Reading an antibody interface on a blue copper domain

The target is a blue (type 1) copper domain-containing protein from Gemmatimonadota, possibly shown as a single domain: MGRLLALLATIVLFAGCGGHDVSGPMAPESAAVSMPGFSFTPFTTTIVVGETVTYDFPAESHNVIFAKVTGAPADIQETTNQKVTRSFLTAGTFPYDCTIHPGMSAVVVVR

The starting binder is an antibody Fv: VH: DVQLQESGPGLVKPSQSLSLTCSVTGYSITSGYYWSWIRQFPGNKLEWMGYISFDGDTYFNPSLKSRFSITRDTSKNQFFLKLNSVTTEDTATYYCTRNHDFGGALAFWGQGTSVTVSS VL: DIQLTQTTSSLSASLGDRVTISCRASQDVDIFLNWYQQKPDGTVKLLIYYASVLESGVPSRFTASGSGRDYSLAISNLEQEDIATYFCQQDNSKPYTFGGGTKLEIK

Computed backbone of the complex, before any changes:
């Protein structure tokens, strides 16, 4: 109990710097999507009704075009080098793609 | 509007090669998507055979081993099935398909062409 | 390979009925489960993709749900045009595979 407990206490103090790369403001963010190698990462983003997804656009130009499913948020037109958020107010499955790059697609599942 | 149409011989003798053509109109096969072959055996079982992608990459169902290939002629906007050393077990209706804008679902299907392997 | 099992190979129902067709996967296929309708003339149409998303132009009386290994397609208010065979198909893992089909007849 002694030496191991002391090491765990020390680790907790240094771990207070966090284990996540949060590139936006400290506002409540439910999920983030990055676009490495002409893909959306992660492919499936799972959130709860009322939460947001942050799309982190790289230097390569992309868009985010949602399938015409009731409750899908507005499309994101061609964008580079910025973060854009979308709120999902309806439970459901919301596919999207980049119409600029064939086969670049993903999905948001809202519970 | 995208349309796919299969063509080829309806009868092939055992041990010969089966060759089928999928003619695509309304979209260039080099501009996007995955272009696939599906077959349906007597008794309705469906088998996904493989694809050729818009950039020419292929994947073939391991069940077909080295007998099966997909090629294309981009100038004619066509892609092809070749199945070597056929037996009566290759008797089926053959379909060509294109995937969906959102993932790998098969959004467009040709009408199908019936192929019988018989002496 | 992932096996898909449709335990009901044929089913008979009346116009206006609601029917449910089941599909079980041999392992988790997440949302990567699709449904197709094959008419008696052999024509095939996509109905549902991503387990639950209705394809454009498909009537809203078609619905689907499921996750993990268990999936279902429901058809409400059956019409004569619904006489067909219904297949599930997974695109989670290559090679992609189909269920054995469920033939629907209207009596």
């Amino acid at each position: 109990m002694g030496r191991l407990l002391a090491l765990l206490a020390t680790i907790v103090l240094f771990a207070g710097c966090g284990g996540h790369d949060v590139s936006g403001p400290m506002a409540p963010e439910s999920a983030a999507v990055s676009m490495p190698g002409f893909s959306f990462t992660p492919f499936t983003t799972t959130i709860v009704v009322g939460e947001t997804v942050t799309y982190d656009f790289p230097a390569e130009s992309h868009n985010v075009i949602f399938a015409k499913v009731t409750g899908a948020p507005a499309d994101i037109q061609e964008t580079t080098n910025q973060k854009v958020t979308r709120s999902f107010l309806t439970a459901g499955t919301f596919p999207y793609d980049c119409t600029i790059h064939p086969g670049m697609s993903a999905v948001v599942v809202v519970r | 509007d995208v349309q796919l149409q299969e063509s080829g011989p309806g009868l092939v003798k055992p041990s010969q090669s089966l060759s089928l053509t999928c003619s695509v109109t309304g979209y260039s096969i080099t501009s996007g998507y995955y272009w696939s072959w599906i077959r349906q055996f007597p008794g309705n079982k469906l088998e996904w055979m493989g694809y050729i992608s818009f950039d020419g990459d292929t994947y073939f169902n391991p069940s077909l081993k080295s007998r099966f290939s997909i090629t294309r002629d981009t100038s004619k906007n066509q892609f092809f099935l070749k199945l070597n050393s056929v037996t009566t077990e290759d008797t089926a209706t053959y379909y060509c398909t294109r995937n969906h804008d959102f993932g790998g679902a098969l959004a467009f299907w040709g009408q199908g062409t019936s192929v019988t392997v018989s002496s | 390979d992932i096996q898909l099992t449709q335990t009901t190979s044929s089913l008979s129902a009346s116009l206006g009925d609601r029917v449910t067709i089941s599909c079980r996967a041999s392992q988790d296929v997440d949302i990567f489960l699709n449904w197709y309708q094959q008419k008696p003339d052999g024509t095939v149409k996509l109905l549902i993709y991503y387990a639950s998303v209705l394809e454009s132009g498909v009537p809203s009386r078609f619905t689907a749900s499921g996750s993990g290994r268990d999936y279902s397609l429901a058809i409400s208010n059956l019409e004569q045009e619904d006489i067909a065979t219904y297949f599930c198909q997974q695109d989670n893992s290559k090679p992609y595979t189909f269920g054995g089909g469920t033939k629907l007849e209207i009596k």

Binder residues carry H: for the heavy chain or L: for the light, target residues have no prefix, and numbering is sequential along each chain. All structures and binding changes here are computed, and none is confirmed by measurement.

The site spans target strands and neighbouring loops. In CDR-H3, H:F102 lies against A67, P95, Y96 and D97, while the backbone of H:G103 hydrogen-bonds to S105. The light chain covers a largely nonpolar patch: L:I31 meets V107, L:F32 meets F43, L:Y49 rests on P95, L:Y50 spans F43, P95 and V107, and L:V53 touches T93 and P95.

1. What does L:I31K do in CDR-L1? It is expected to reduce affinity relative to the starting design. The isoleucine sits against V107, whereas the lysine variant has no reliable placement on the target. A charged, flexible side chain is probably a poor partner for a greasy valine surface.

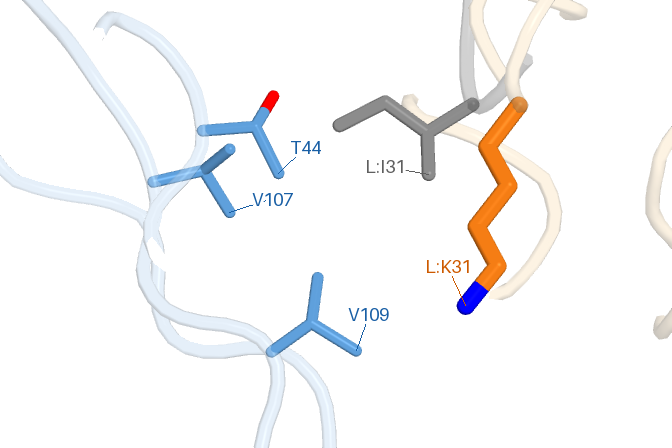
L:I31K near T44, V107 and V109, overlaid on the earlier pose, with the old side chain gray, the new one orange and target residues blue. Dashes in these pictures mark polar contacts in a single prediction; a bond that most other predictions lack is treated as absent in the text.

2. How does the pair H:G32A and H:F54L fare, in CDR-H1 and CDR-H2? It is predicted to bind more weakly. Both original residues only graze the loop residue P102, and the variant's pose is uncertain. Such faint contacts do not explain the loss, and neither substitution can be singled out.

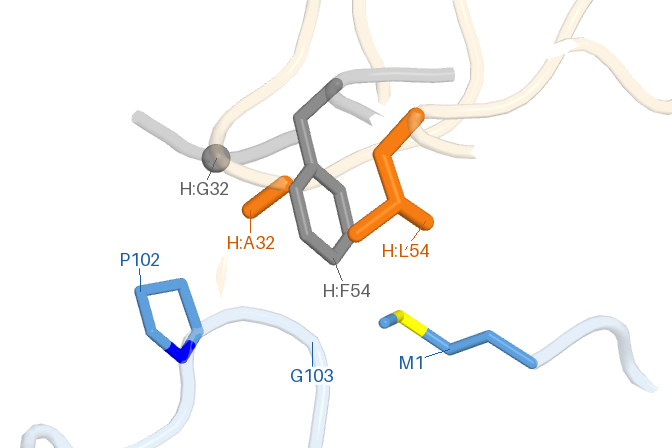
H:G32A and H:F54L with target M1, P102 and G103.

3. What about H:Y33K, also in CDR-H1? The variant is less likely to bind, by the model. The tyrosine just brushes P102, and with lysine no dependable pose emerges. The ring may help support the binder's own loops, though the contacts leave the cause open.

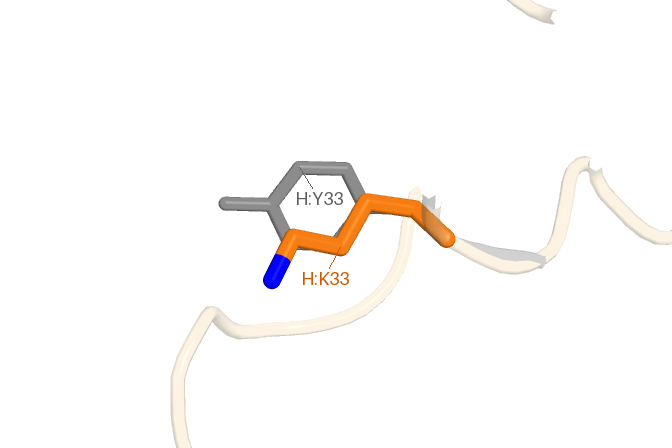
H:Y33K overlaid on the earlier pose, with no target residue close enough to draw.

4. What happens when H:D101T, H:G103F, L:F32G and L:V53T come together? The set is expected to reduce affinity. H:D101 only skims D97 and S105, but the other substitutions remove the ring beside F43, add polarity against T93 and P95, and put bulk on the glycine whose backbone bonds to S105. Any of these might matter, and the variant's pose is too uncertain to say which.

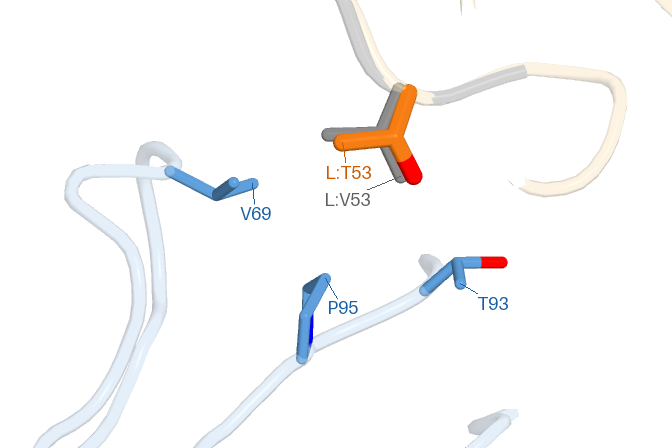
L:V53T near V69, T93 and P95, overlaid on the earlier pose.

5. Now take H:Y33F, H:F54L, H:F102Q and L:S52Y: which way does binding move? This variant is predicted to bind more weakly. It has no trustworthy pose. The likeliest suspect is H:F102Q, which trades a ring lying across A67, P95, Y96 and D97 for a polar amide, since the other original residues only brush P102 or T93. That remains an inference, and the starting design is still the running best.

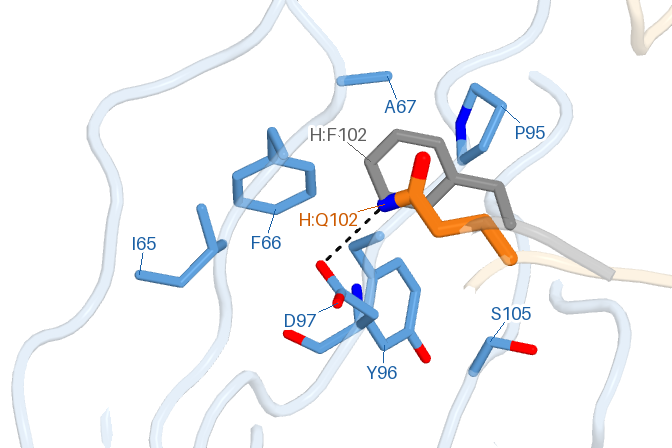
H:F102Q among target residues including A67, P95, Y96 and D97.

6. What follows from reversing a charge in CDR-H3 with H:D101R? It is expected to enhance affinity greatly. The aspartate hovers near D97 and S105, placing one acid beside another; the arginine lies against D97 and forms a salt bridge with it. Replacing repulsion with attraction plausibly settles the surrounding loops, as H:F102 now reaches F66 and makes a backbone hydrogen bond to S105, while H:Y33 closes onto P102. This becomes the running best.

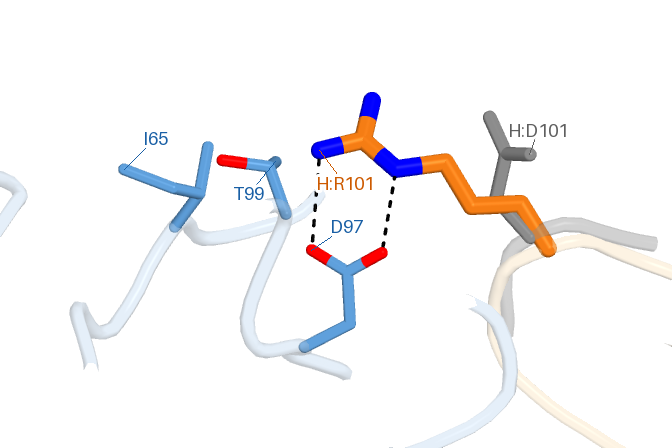
H:D101R beside I65, D97 and T99.

7. With that arginine in place, what do H:Y33H and L:F32V bring? The pair is predicted to bind more tightly. Yet neither smaller side chain keeps a steady hold where the original rings meet P102 and F43. L:I31 also leaves V107 and V109, and L:Y50 leaves T93, while L:S52 gains a hydrogen bond to T93. The contacts do not readily explain the gain, but both substitutions enter the running best.

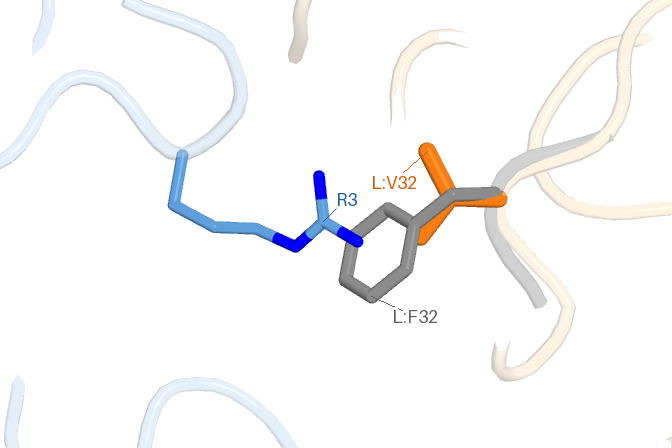
L:F32V with target R3, the previous binder overlaid on the new pose.

8. Suppose only the light-chain change is undone, with L:V32F? The reversal is expected to reduce affinity. The ring returns to F43 and L:I31 returns to V107, but the bond from L:S52 to T93 disappears. In this background the valine seems to allow a more favorable seating of the light chain, so added packing need not mean a better design.

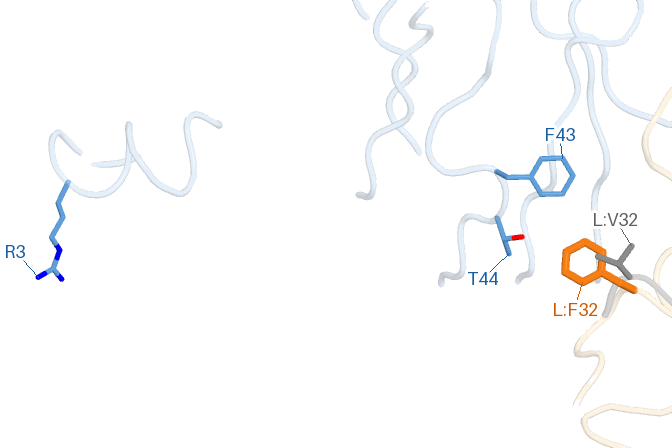
L:V32F with R3, F43 and T44.

9. What comes of combining H:Y34L, H:F54Y, L:Y50F and L:Y96L? Predicted affinity is about the same, and the running best stands. L:F50 keeps the contacts with F43 and P95 and adds V107, suggesting that the ring matters more here than its hydroxyl. The other new residues make no lasting target contact. Elsewhere H:G103 gains a backbone bond to S105 as H:F102 loses F66, so small effects may cancel.

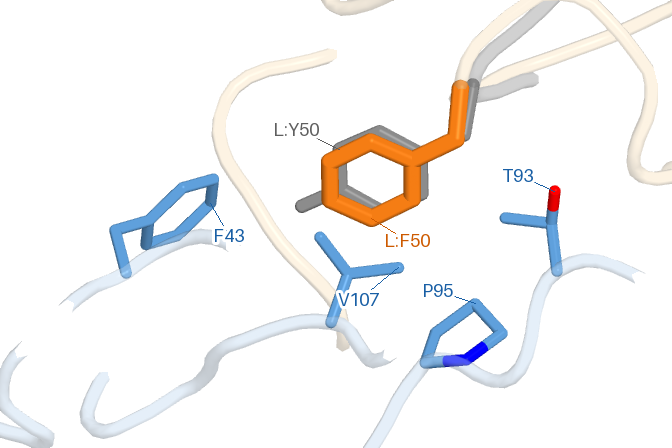
L:Y50F with F43, T93, P95 and V107.

10. What is the effect of shrinking a CDR-L3 side chain with L:Y96S? Affinity is expected to stay essentially unchanged, and the substitution is not kept. Neither tyrosine nor serine steadily touches the target, which probably explains why so different a side chain is tolerated.

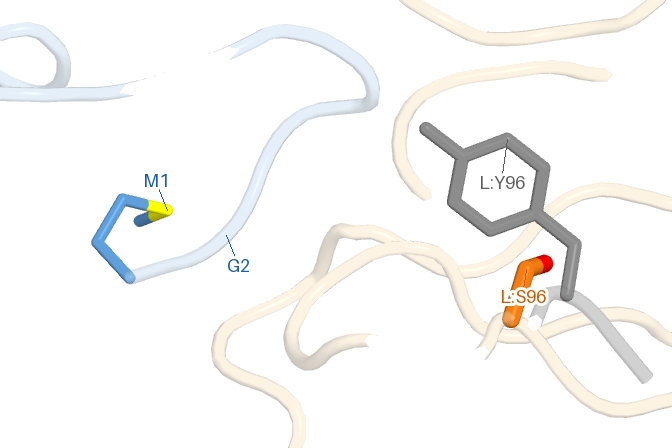
L:Y96S with target M1 and G2.

11. How does an acid fare in CDR-L1, as L:V32D? The variant is much less likely to bind, by the model. Neither valine nor aspartate holds a steady contact, so no lost interaction accounts for this. Since phenylalanine here reaches F43, one reading is that the position faces nonpolar surroundings where a carboxylate would be costly to shield from water.

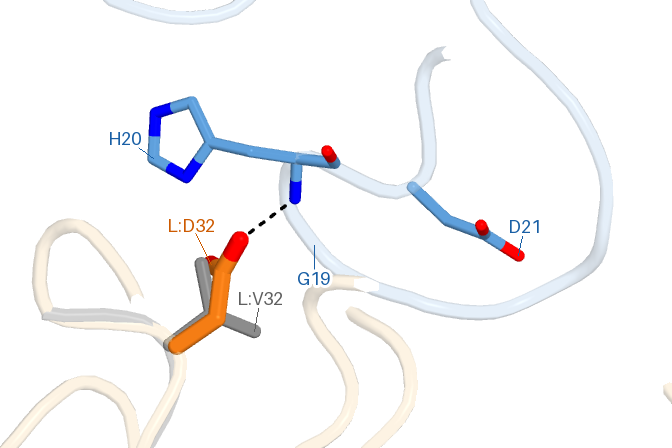
L:V32D with G19, H20 and D21, the previous binder overlaid on the new pose.

12. And what of H:G32Y, H:F102N, L:V32E and L:N92D together? They are expected to reduce affinity sharply. H:Y32 gains packing on P102, but H:N102 gives up F66, A67 and Y96, keeping P95 and hydrogen-bonding to D97. L:E32 brings an acid to the edge of F43, and L:D92 finds no steady partner. The lost ring and the acid near F43 are both plausible causes, and this round cannot separate them.

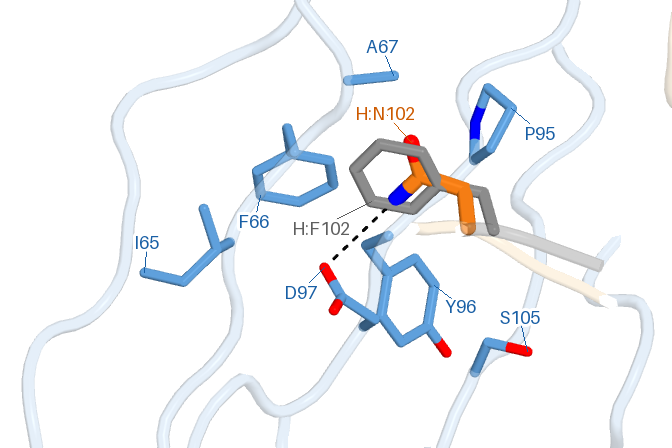
H:F102N among target residues including F66, A67, P95, Y96 and D97.

13. What does a positive charge do in CDR-L3, with L:Y96K? The variant is predicted to bind about as tightly as the running best, which stays. Lysine, like tyrosine and serine, has no stable contact with the target, so this position appears to contribute little to recognition.

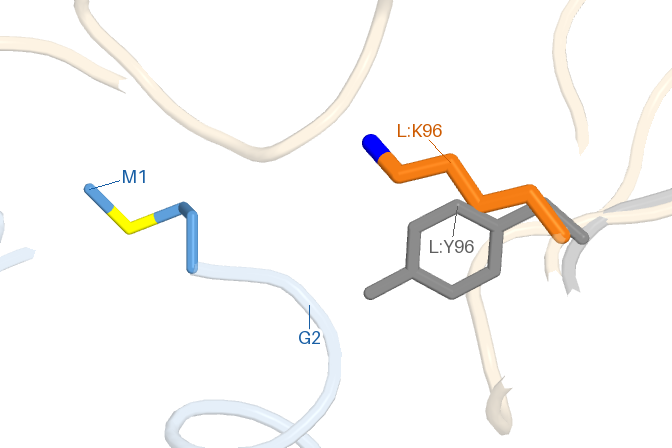
L:Y96K with target M1 and G2.

14. What if H:F54Y accompanies L:V32F? The pair is predicted to bind far more weakly. As in round 8, the light chain regains F43 and V107 and loses the bond from L:S52 to T93. H:Y54 also drops the faint touch on P102. The tyrosine may deepen the loss in this setting, although these contacts hardly explain its size.

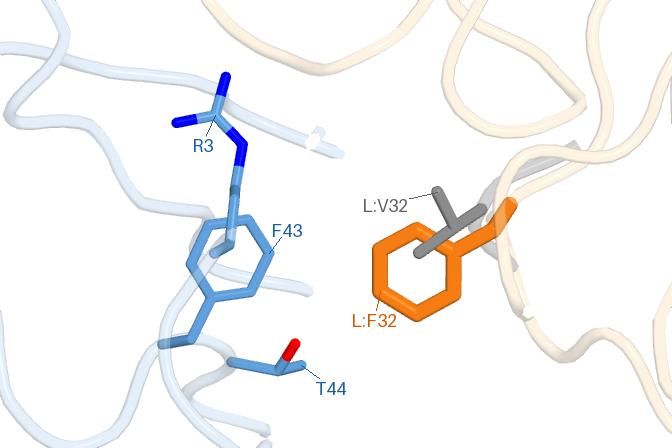
L:V32F shown with R3, F43 and T44.

15. How do H:F54Y, H:D57S, L:V32F and L:N92D behave as a set? They are expected to enhance affinity, and all enter the running best. Again L:F32 meets F43, L:I31 meets V107, H:Y54 leaves P102 and the L:S52 bond is lost, but now the binder shifts on the target. The difference from round 14 is H:D57S and L:N92D, neither of which steadily touches the target. Moving an acid from CDR-H2 to CDR-L3 may favor the new seating indirectly, though neither substitution can take the credit alone.

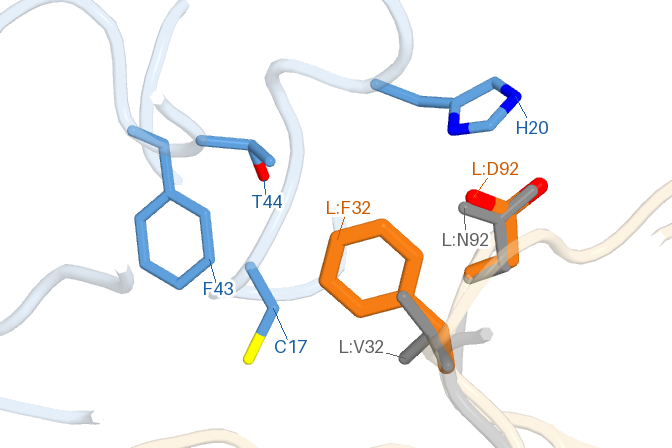
L:V32F and L:N92D with C17, H20, F43 and T44, the previous binder overlaid on the new pose.

16. Where do H:Y27H, H:R101L, L:Y49L and L:Y96K lead? The variant is far less likely to bind, by the model. Leucine cannot keep the salt bridge and only skims D97 and S105. The framework residue L:L49 loses the tyrosine's hold on P95, and H:H27 loses a faint touch on P102, while L:K96 has no steady partner. The pose moves and L:D92 pairs with R3, evidently without compensating. Round 6 makes the missing arginine the leading suspect, though it is not isolated here.

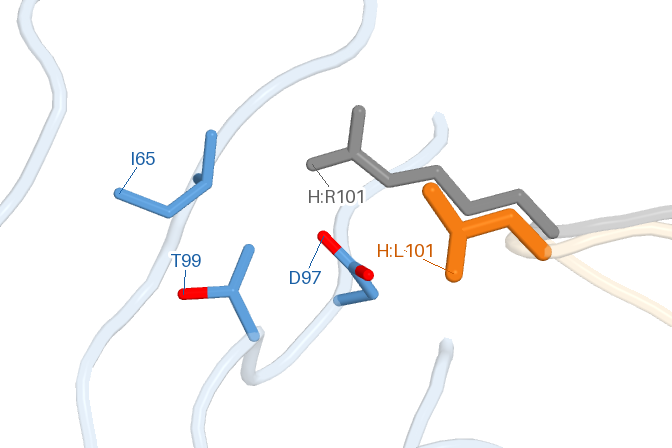
H:R101L beside I65, D97 and T99.

The best design overall comes from round 15 and is predicted to bind much more tightly than the start, with a confidently modelled interface. It carries H:Y33H, H:F54Y, H:D57S, H:D101R and L:N92D, with L:F32 restored: VH: DVQLQESGPGLVKPSQSLSLTCSVTGYSITSGHYWSWIRQFPGNKLEWMGYISYDGSTYFNPSLKSRFSITRDTSKNQFFLKLNSVTTEDTATYYCTRNHRFGGALAFWGQGTSVTVSS VL: DIQLTQTTSSLSASLGDRVTISCRASQDVDIFLNWYQQKPDGTVKLLIYYASVLESGVPSRFTASGSGRDYSLAISNLEQEDIATYFCQQDDSKPYTFGGGTKLEIK

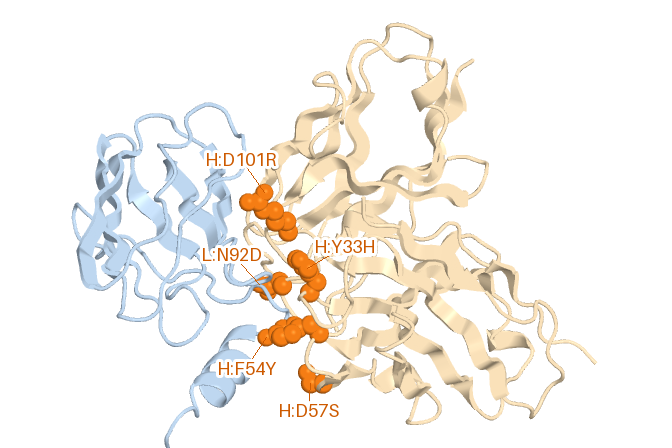
The whole final complex, with the target pale blue, the binder pale orange and side chains that differ from the start as orange spheres.

What, then, does this target want? The predictions most clearly favor a positive side chain facing D97, supplied by H:R101, next to an aromatic H:F102 spread over A67, P95, Y96 and D97. They also favor nonpolar cover from the light chain: aliphatic L:I31 on V107 and V109, a ring at L:Y49 on P95, another at L:Y50 across F43, T93, P95 and V107, and compact L:V53 on T93 and P95. Several of these preferences rest on grouped substitutions and are less certain. Position L:32 suits a hydrophobic residue, with valine or phenylalanine preferred according to the rest of the design, while L:96 tolerates varied chemistry.

The predictions argue against an acid at H:101 or L:32, lysine at L:31 or H:33, and probably a polar amide in place of H:F102. They also favor judging combinations whole, because the same substitution can belong to a predicted loss in one setting and a predicted gain in another.